Designing a minibinder for a MaoC-like domain-containing protein

This site on a bacterial MaoC-like domain-containing protein poses a mixed chemical problem. Oily and aromatic side chains lie among charged groups and backbone hydrogen-bonding partners, and any polar group a binder covers needs a substitute for the water it loses. All structures and binding effects described here come from model predictions, so experiments might tell a different story.

Target sequence: MIIANRNLEAGQELPPVRKEISFEDMRLFSMWSNLNIHTDWESAKKAGLPAPIAQGLMSHAYLSEMLTQFFGKNWLQGGTLTVKFIGYTLPGDVITARGIVREKVAEGSATRFNCDVWCESLSGEKTVVGSASALVN

Starting binder: MIDFNFSKKELKEMKKDLKKLQEEADSGEFTITIDGDDSPSMEMLKKIIREGLLLYLLKFMKQ

The predicted pose of the binder on its target:
């Protein structure tokens, strides 16, 4: 398993995280109600959607898992992740979290890694885009 | 093995806080920022989300 250290270079790809989206998990993410666009087919249809759509925090969790695996405790101690949800994820979709180190910046005796991150479907279409930052000592 | 150890009161507060965060995500953008002003419940929830462990927390809460 590749784990970040201060000697990594810009251009390093993070080990990806791949998940299949189950409707069962979609319902768990919205457990306070089963009558919304994330959990109910009729509600989604009324909203003009082809099916219930996954709650954005599901895809966010895949990115967070990827970043935790790569940065380890440096992620847990101060990692930041900002995302924009730009596409819908439906029951049965396969989503891959991906990332690349965009730059590294010296901060005192530590190194800050800034990454571009995204989730993509099997077709390669992005459903989430964002940036992440972690300070590695 | 993740071992969640929360009281009924803590779980109730975390459910309220999770709903707020999910509403923020539904607006189309989402950032985890752990502020000194966060309640203990919100801070813990944000750490779980940042680790990518939210599904496991939700399975625990459903039981």
């Amino acid at each position: 398993m590749i784990i970040a250290n201060r000697n990594l270079e810009a251009g390093q790809e993070l080990p990806p995280v791949r998940k299949e989206i189950s409707f069962e998990d979609m319902r768990l993410f919205s457990m306070w109600s089963n009558l919304n666009i994330h959990t109910d087919w009729e509600s989604a249809k009324k909203a003009g959607l082809p099916a219930p759509i996954a709650q954005g925090l599901m895809s966010h969790a895949y990115l967070s898992e990827m970043l935790t695996q790569f940065f380890g405790k440096n992620w847990l101690q101060g990692g930041t992740l900002t995302v924009k949800f730009i596409g819908y994820t439906l029951p049965g979709d396969v989503i891959t979290a991906r990332g690349i180190v965009r730059e590294k910046v010296a901060e005192g005796s530590a190194t800050r890694f800034n990454c571009d991150v995204w989730c993509e479907s099997l077709s390669g279409e992005k459903t989430v885009v964002g940036s992440a930052s972690a300070l590695v000592n | 093995m993740i071992d969640f150890n929360f009281s009924k009161k803590e779980l109730k507060e975390m459910k309220k806080d999770l709903k707020k965060l999910q509403e923020e995500a539904d607006s189309g953008e989402f950032t985890i920022t752990i502020d000194g002003d966060d309640s203990p419940s919100m801070e813990m929830l944000k750490k779980i989300i940042r680790e990518g462990l939210l599904l496991y927390l939700l399975k625990f809460m459903k039981q």

Each trial edits the parent, meaning the best design so far. Edits are discarded unless the variant becomes the new parent.

Q: Binder Lys19 rests on target Trp32, binder Glu51 on target Leu76, and binder Leu58 on target Leu28, Phe29 and Met31. What do K19V, E51S and L58I do?

A: The variant underperforms in silico. Ile58 keeps leucine's partners, but Val19 leaves Trp32 and Ser51 leaves Leu76, probably because these shorter side chains cannot reach.

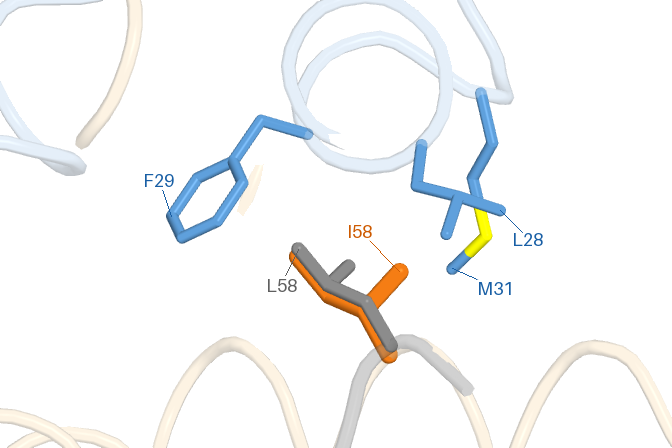
L58I, with the old side chain gray, the new one orange, and target Leu28, Phe29 and Met31 blue. The close-ups each come from a single predicted structure, whose polar contacts are dashed; only those that persist from model to model count as bonds in the text.

Q: Binder Phe30 lies against target Leu57, His60 and Phe85, binder Glu43 has no steady partner, and binder Glu51 meets target Thr68 and Leu76. How do F30L, E43L and E51D fare?

A: Predicted binding is much weaker. Leu30 keeps the same neighbors and Leu43 remains unengaged, but binder Asp51 and Ile49 lose backbone hydrogen bonds to target Thr68 and Ser64, respectively. The binder's second helix may sit less well.

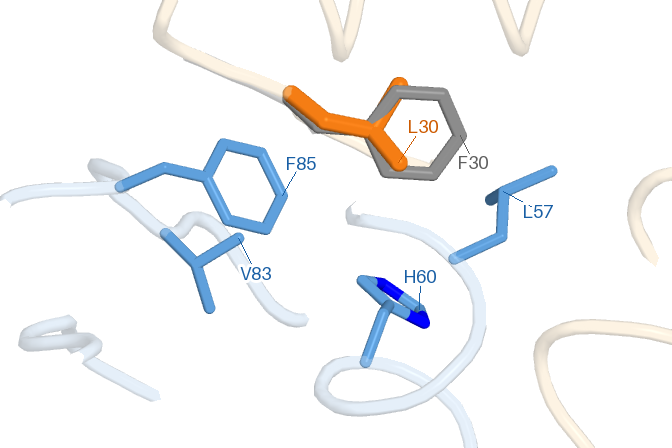
F30L beside target Leu57, His60, Val83 and Phe85.

Q: What if F30L, at that same patch, comes with M61I, where the binder's methionine touches target Met31?

A: The pair is predicted to weaken binding. Ile61 keeps Met31, but Leu30 loses target Leu57, and the same two backbone bonds disappear. Leucine may fill this space less well than an aromatic ring, though it is never tested alone.

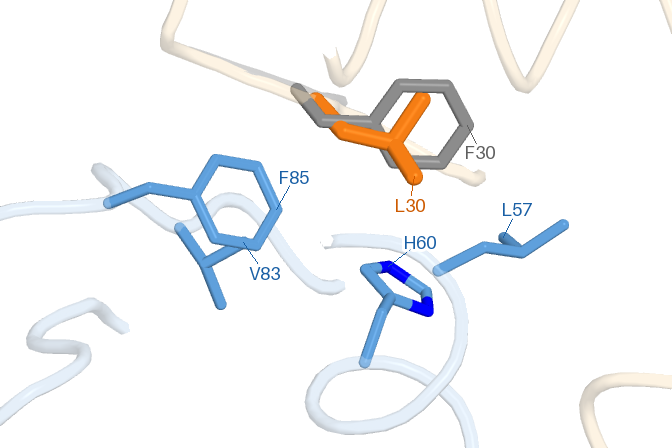
F30L among target Leu57, His60, Val83 and Phe85.

Q: Binder Gln22 hydrogen-bonds to target Phe29 and Gln55, binder Arg50 to target Trp75, Leu76 and Gly79, and binder Leu55 leans on target Asp25 and Phe29. What follows from Q22M, R50Y and L55H?

A: This design underperforms badly in silico. Tyr50 lies on Trp75 and Leu76, and His55 bonds to Asp25, but the hydrogen bonds to the Phe29, Trp75 and Leu76 positions go. The new contacts apparently fail to compensate.

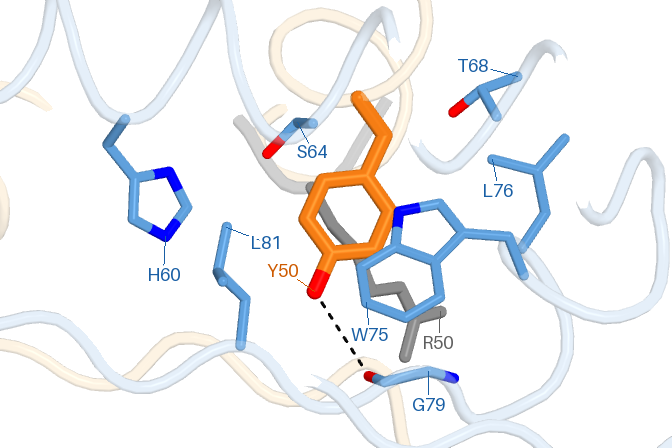
R50Y with target His60, Ser64, Thr68, Trp75, Leu76, Gly79 and Leu81.

Q: Binder Glu29 forms a salt bridge with target Lys84, binder Gly52 grazes target Ala61, Ser64 and Glu65, and binder Leu58 covers target Leu28, Phe29 and Met31. What about E29T, G52Y and L58W?

A: They are predicted to diminish binding sharply, and the binder cannot be placed reliably. Large rings may crowd the interface, especially one replacing a loop glycine.

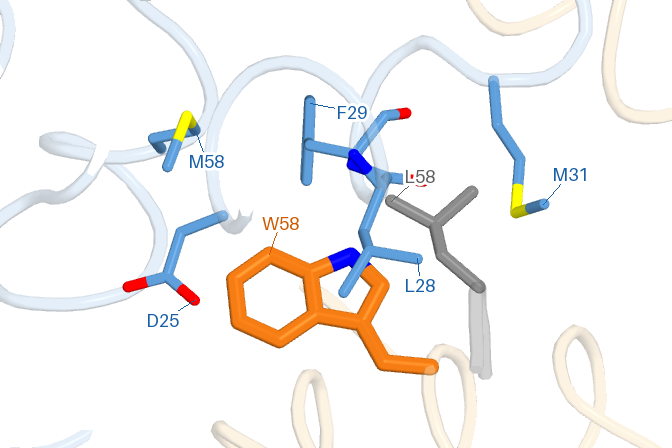
L58W with target Asp25, Leu28, Phe29, Met31 and Met58.

Q: Binder Lys19 touches target Trp32, binder Asp26 bonds to target His38 and Gln55, and binder Phe30 covers target Leu57, His60 and Phe85. How do K19G, D26P and F30M perform?

A: Predicted binding is far weaker, with no dependable complex to inspect. Glycine and proline both tend to destabilize helices, so the binder's first helix may suffer.

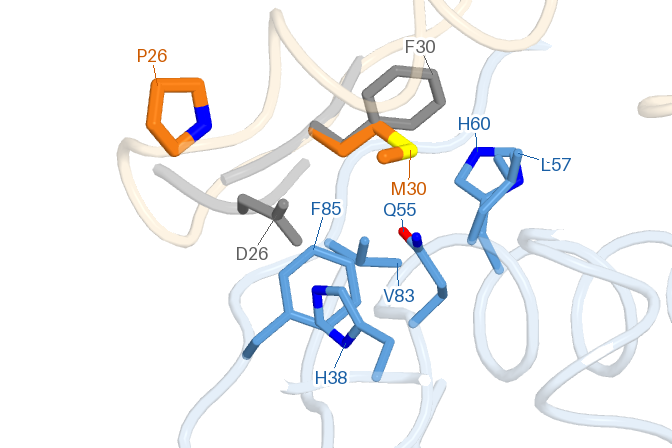
F30M and D26P with target His38, Gln55, Leu57, His60, Val83 and Phe85.

Q: Binder Ile32 pairs its backbone with target Leu81, binder Leu55 meets target Asp25 and Phe29, and binder Lys62 meets target Leu28. What comes of I32K, L55F and K62G?

A: The variant greatly underperforms in silico, and its placement is uncertain. A charge at a formerly oily strand position is one possible cause.

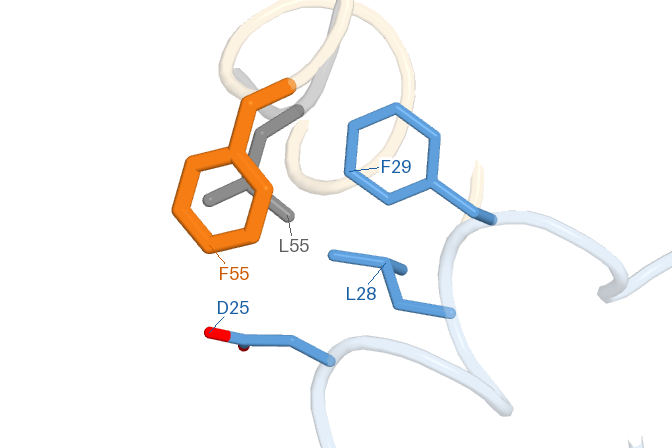
L55F beside target Asp25, Leu28 and Phe29.

Q: Binder Asp26 bonds to target His38 and Gln55, while binder Leu55 and Leu58 share target Phe29. What do D26N, L55V and L58I bring?

A: They are predicted to weaken binding severely, leaving no trustworthy contacts. Valine and isoleucine branch close to the backbone and may suit the third helix less well than leucine.

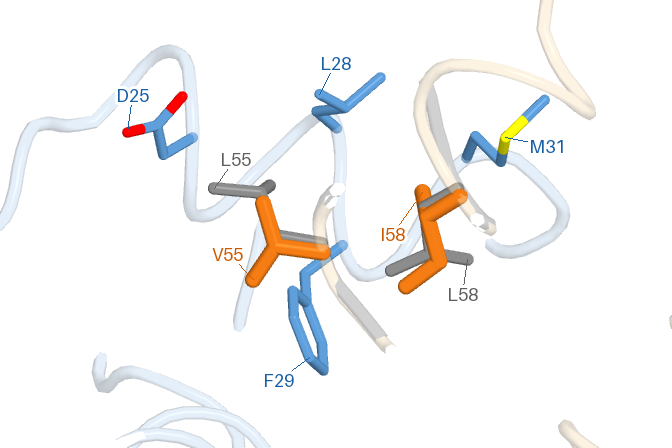
L58I and L55V with target Asp25, Leu28, Phe29 and Met31.

Q: Binder Ile32 pairs with target Leu81, and binder Arg50 hydrogen-bonds to the backbone of target Leu76 and Gly79. How do I32V and R50M fare?

A: The variant outperforms in silico and becomes the parent. Val32 preserves the strand pairing. Met50 nestles against target Trp75, Gly79 and Thr80, while its backbone bonds to target Thr68 and Trp75. A flexible, uncharged side chain may suit this niche, though the two edits share the credit.

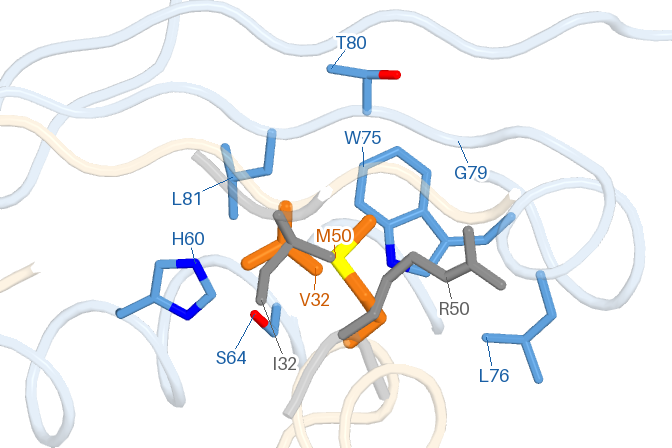
R50M and I32V with target His60, Ser64, Trp75, Leu76, Gly79, Thr80 and Leu81.

Q: Binder Gln22 now bonds to target Phe29 and Gln55 and touches target Leu57, while binder Leu58 rests on target Phe29. What about Q22N and L58I?

A: Predicted binding is about the same, so the parent stays. Asn22 retains only Leu57, while Ile58 adds target Met31. The lost hydrogen bonds may matter little, or gains elsewhere may offset them.

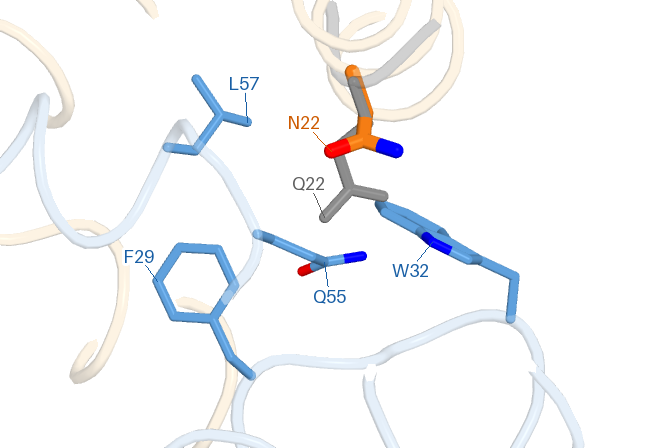
Q22N with target Phe29, Trp32, Gln55 and Leu57.

Q: The backbone of binder Ile49 bonds to target Ser64, and binder Glu51 lies against target Leu76. What happens with I49N and E51L?

A: Predicted binding is much weaker, and no reliable arrangement emerges. Swapping oily and polar positions might upset how the second helix sits.

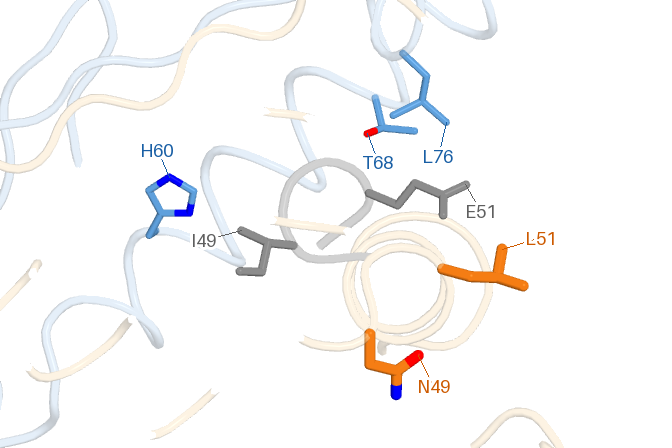
E51L and I49N, overlaid on the parent's pose, with target His60, Thr68 and Leu76.

Q: Binder Thr33 bonds to target Thr80, binder Met50 contacts target Trp75, Gly79 and Thr80, and binder Leu55 meets target Asp25 and Phe29. How do T33P, M50K and L55F perform?

A: Together they are predicted to diminish binding greatly. Pro33 touches Thr80 without a hydrogen bond, Lys50 bonds to the target backbone, and Phe55 adds target Leu28. These contacts do not explain so large a drop, but stripping water from lysine's charge could contribute.

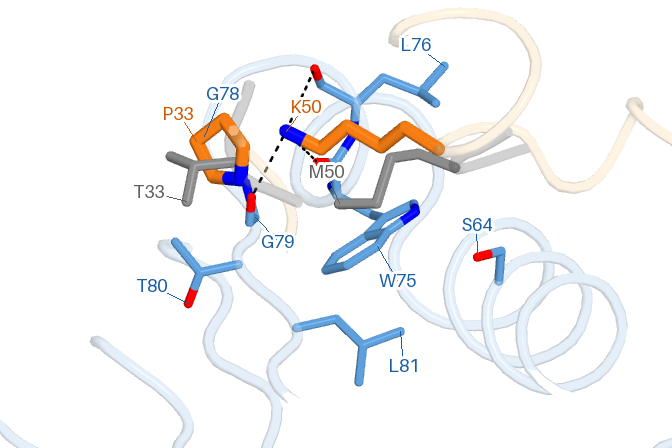
M50K and T33P with target Ser64, Trp75, Leu76, Gly78, Gly79, Thr80 and Leu81.

Q: Binder Lys15 just brushes target Trp32, and binder Gln22 bonds to target Phe29 and Gln55. What do K15Y and Q22L do?

A: The variant roughly ties in silico and is not kept. Tyr15 settles on target Met31 and Trp32, while Leu22 touches only target Leu57. Again, glutamine's hydrogen bonds seem replaceable.

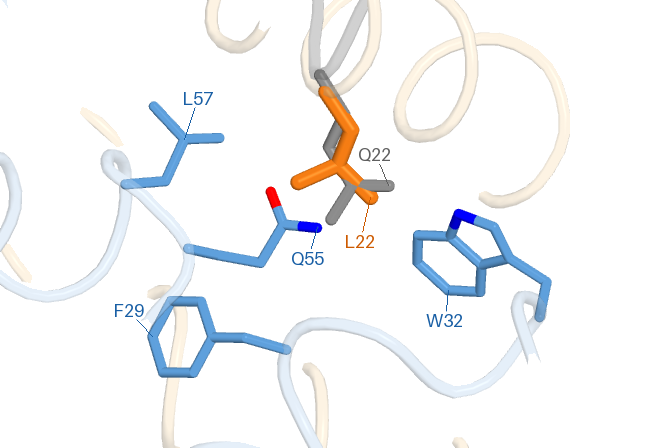
Q22L with target Phe29, Trp32, Gln55 and Leu57.

Q: Binder Thr31 bonds to target Thr82, binder Val32 pairs with target Leu81, and binder Gly52 skims target Ala61, Ser64 and Glu65. What follows from T31F, V32H and G52K?

A: The design underperforms by a wide margin in silico, with its position unresolved. Losing two strand-favoring residues, or a flexible glycine, may be responsible.

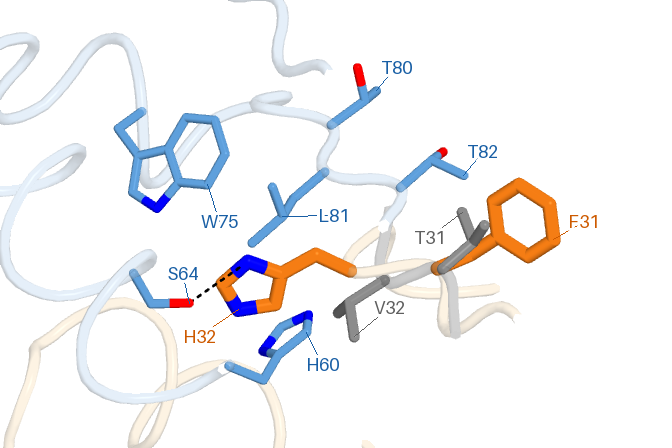
V32H and T31F with target His60, Ser64, Trp75, Thr80, Leu81 and Thr82.

Q: Binder Leu18 contacts target Trp32, binder Glu29 now only grazes target Thr82, Val83 and Lys84, and binder Leu58 contacts target Phe29. What about L18Y, E29G and L58F?

A: They are predicted to boost binding, giving a new parent. Phe58 spans target Leu28, Phe29, Met31 and Trp32. Tyr18 reaches target Trp32 and Leu57 and bonds to target Gln55, while Gly29 makes little contact. The rings plausibly cover this oily surface more fully, though no edit is isolated.

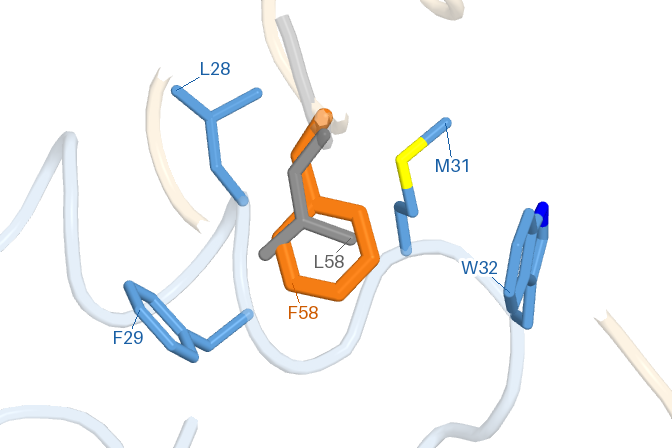
L58F with target Leu28, Phe29, Met31 and Trp32.

Q: Binder Lys15 rests on target Trp32, binder Glu51 on target Leu76, and binder Phe58 on that oily surface. How do K15E, E51W and F58R fare?

A: Predicted binding is far weaker. Glu15 bonds to Trp32 and Trp51 adds target Thr68 and Gly72, but Arg58 loses target Phe29 and Trp32. A charged group is probably a poor substitute for the ring there.

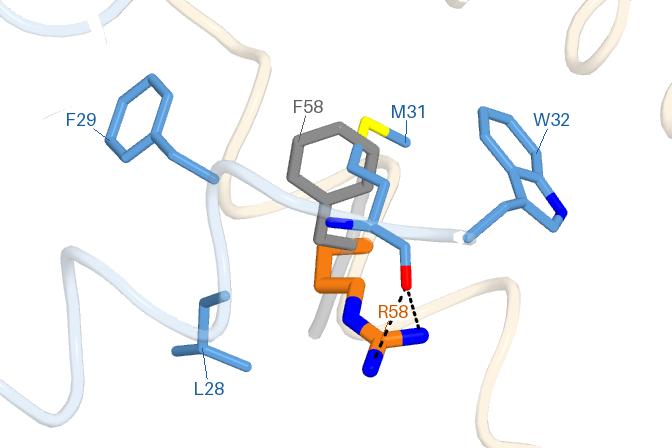
F58R with target Leu28, Phe29, Met31 and Trp32.

Q: With binder Lys15 on target Trp32 and binder Glu51 on target Leu76, what comes of K15R and E51D?

A: The pair is predicted to weaken binding substantially. Both residues keep their partners, but binder Thr33 loses target Gly79 and Thr80, and binder Lys47 loses target Leu76. The shorter aspartate, less suited to helices, may shift its surroundings.

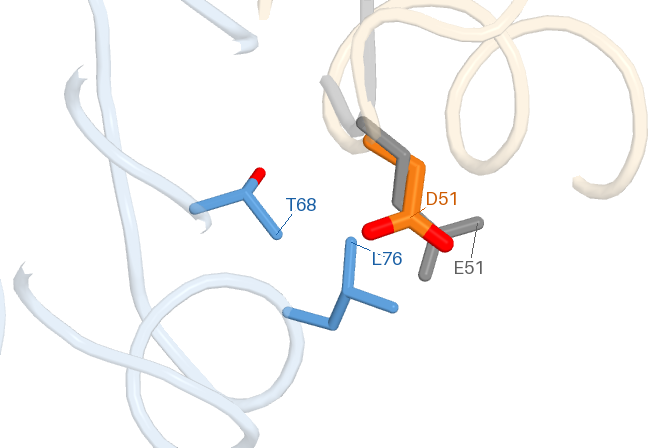
E51D beside target Thr68 and Leu76.

Q: Binder Lys15 touches target Trp32, binder Ile34 brushes target Leu76 and Gly79, and binder Lys62 leans on target Leu28. What do K15R, I34P and K62A bring?

A: They are predicted to strengthen binding and are kept. Arg15 stays on Trp32, Pro34 and Ala62 make only glancing contact, and binder Lys59 gains a salt bridge with target Asp25. Proline may steady its loop. Since K15R is tolerated here, E51D is the likelier cause of the previous trial's drop.

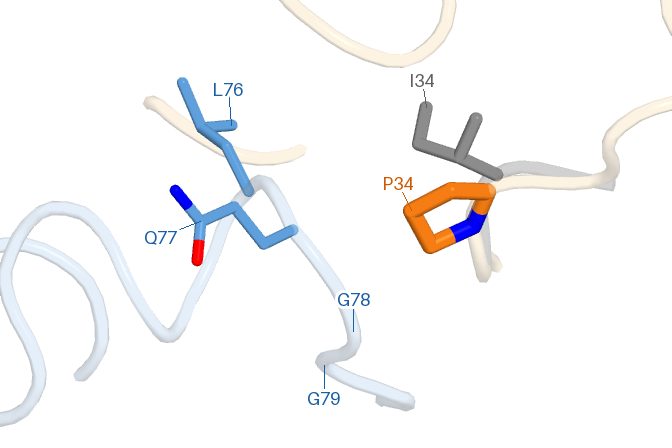
I34P with target Leu76, Gln77, Gly78 and Gly79.

This last variant is the best overall and far outperforms the starting binder in silico, with a confidently modelled interface. It carries K15R, L18Y, E29G, I32V, I34P, R50M, L58F and K62A.

Final binder: MIDFNFSKKELKEMRKDYKKLQEEADSGGFTVTPDGDDSPSMEMLKKIIMEGLLLYLFKFMAQ

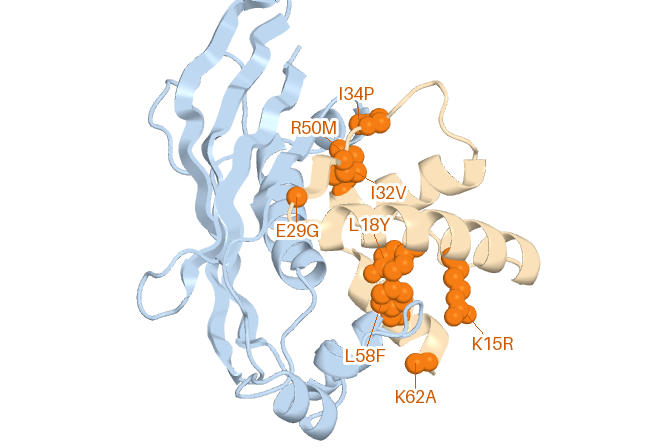
The final complex, with the target pale blue, the binder pale orange, and side chains that differ from the start as orange spheres.

The predictions favor broad nonpolar coverage of target Leu28, Phe29, Met31 and Trp32, supplied by binder Tyr18 and Phe58 with help from binder Leu54, Leu55 and Met61. They also favor a binder strand whose backbone, at positions 28, 30 and 32, pairs with target Phe85, Val83 and Leu81. Along it, the preferred side chains are an aromatic at 30, a small oily one at 32, and threonines at 31 and 33 for target Thr82 and Thr80. Near target Trp75 and Leu76, they favor uncharged methionine at binder position 50 and glutamate at 51.

Because edits always come in groups, the warnings are inferences. The predictions disfavor polar or charged replacements at binder positions 32, 49 and 58, lysine or tyrosine at 50, helix breakers within the first helix, and substitutions of binder Phe30, Glu51, Gly52 or Leu55.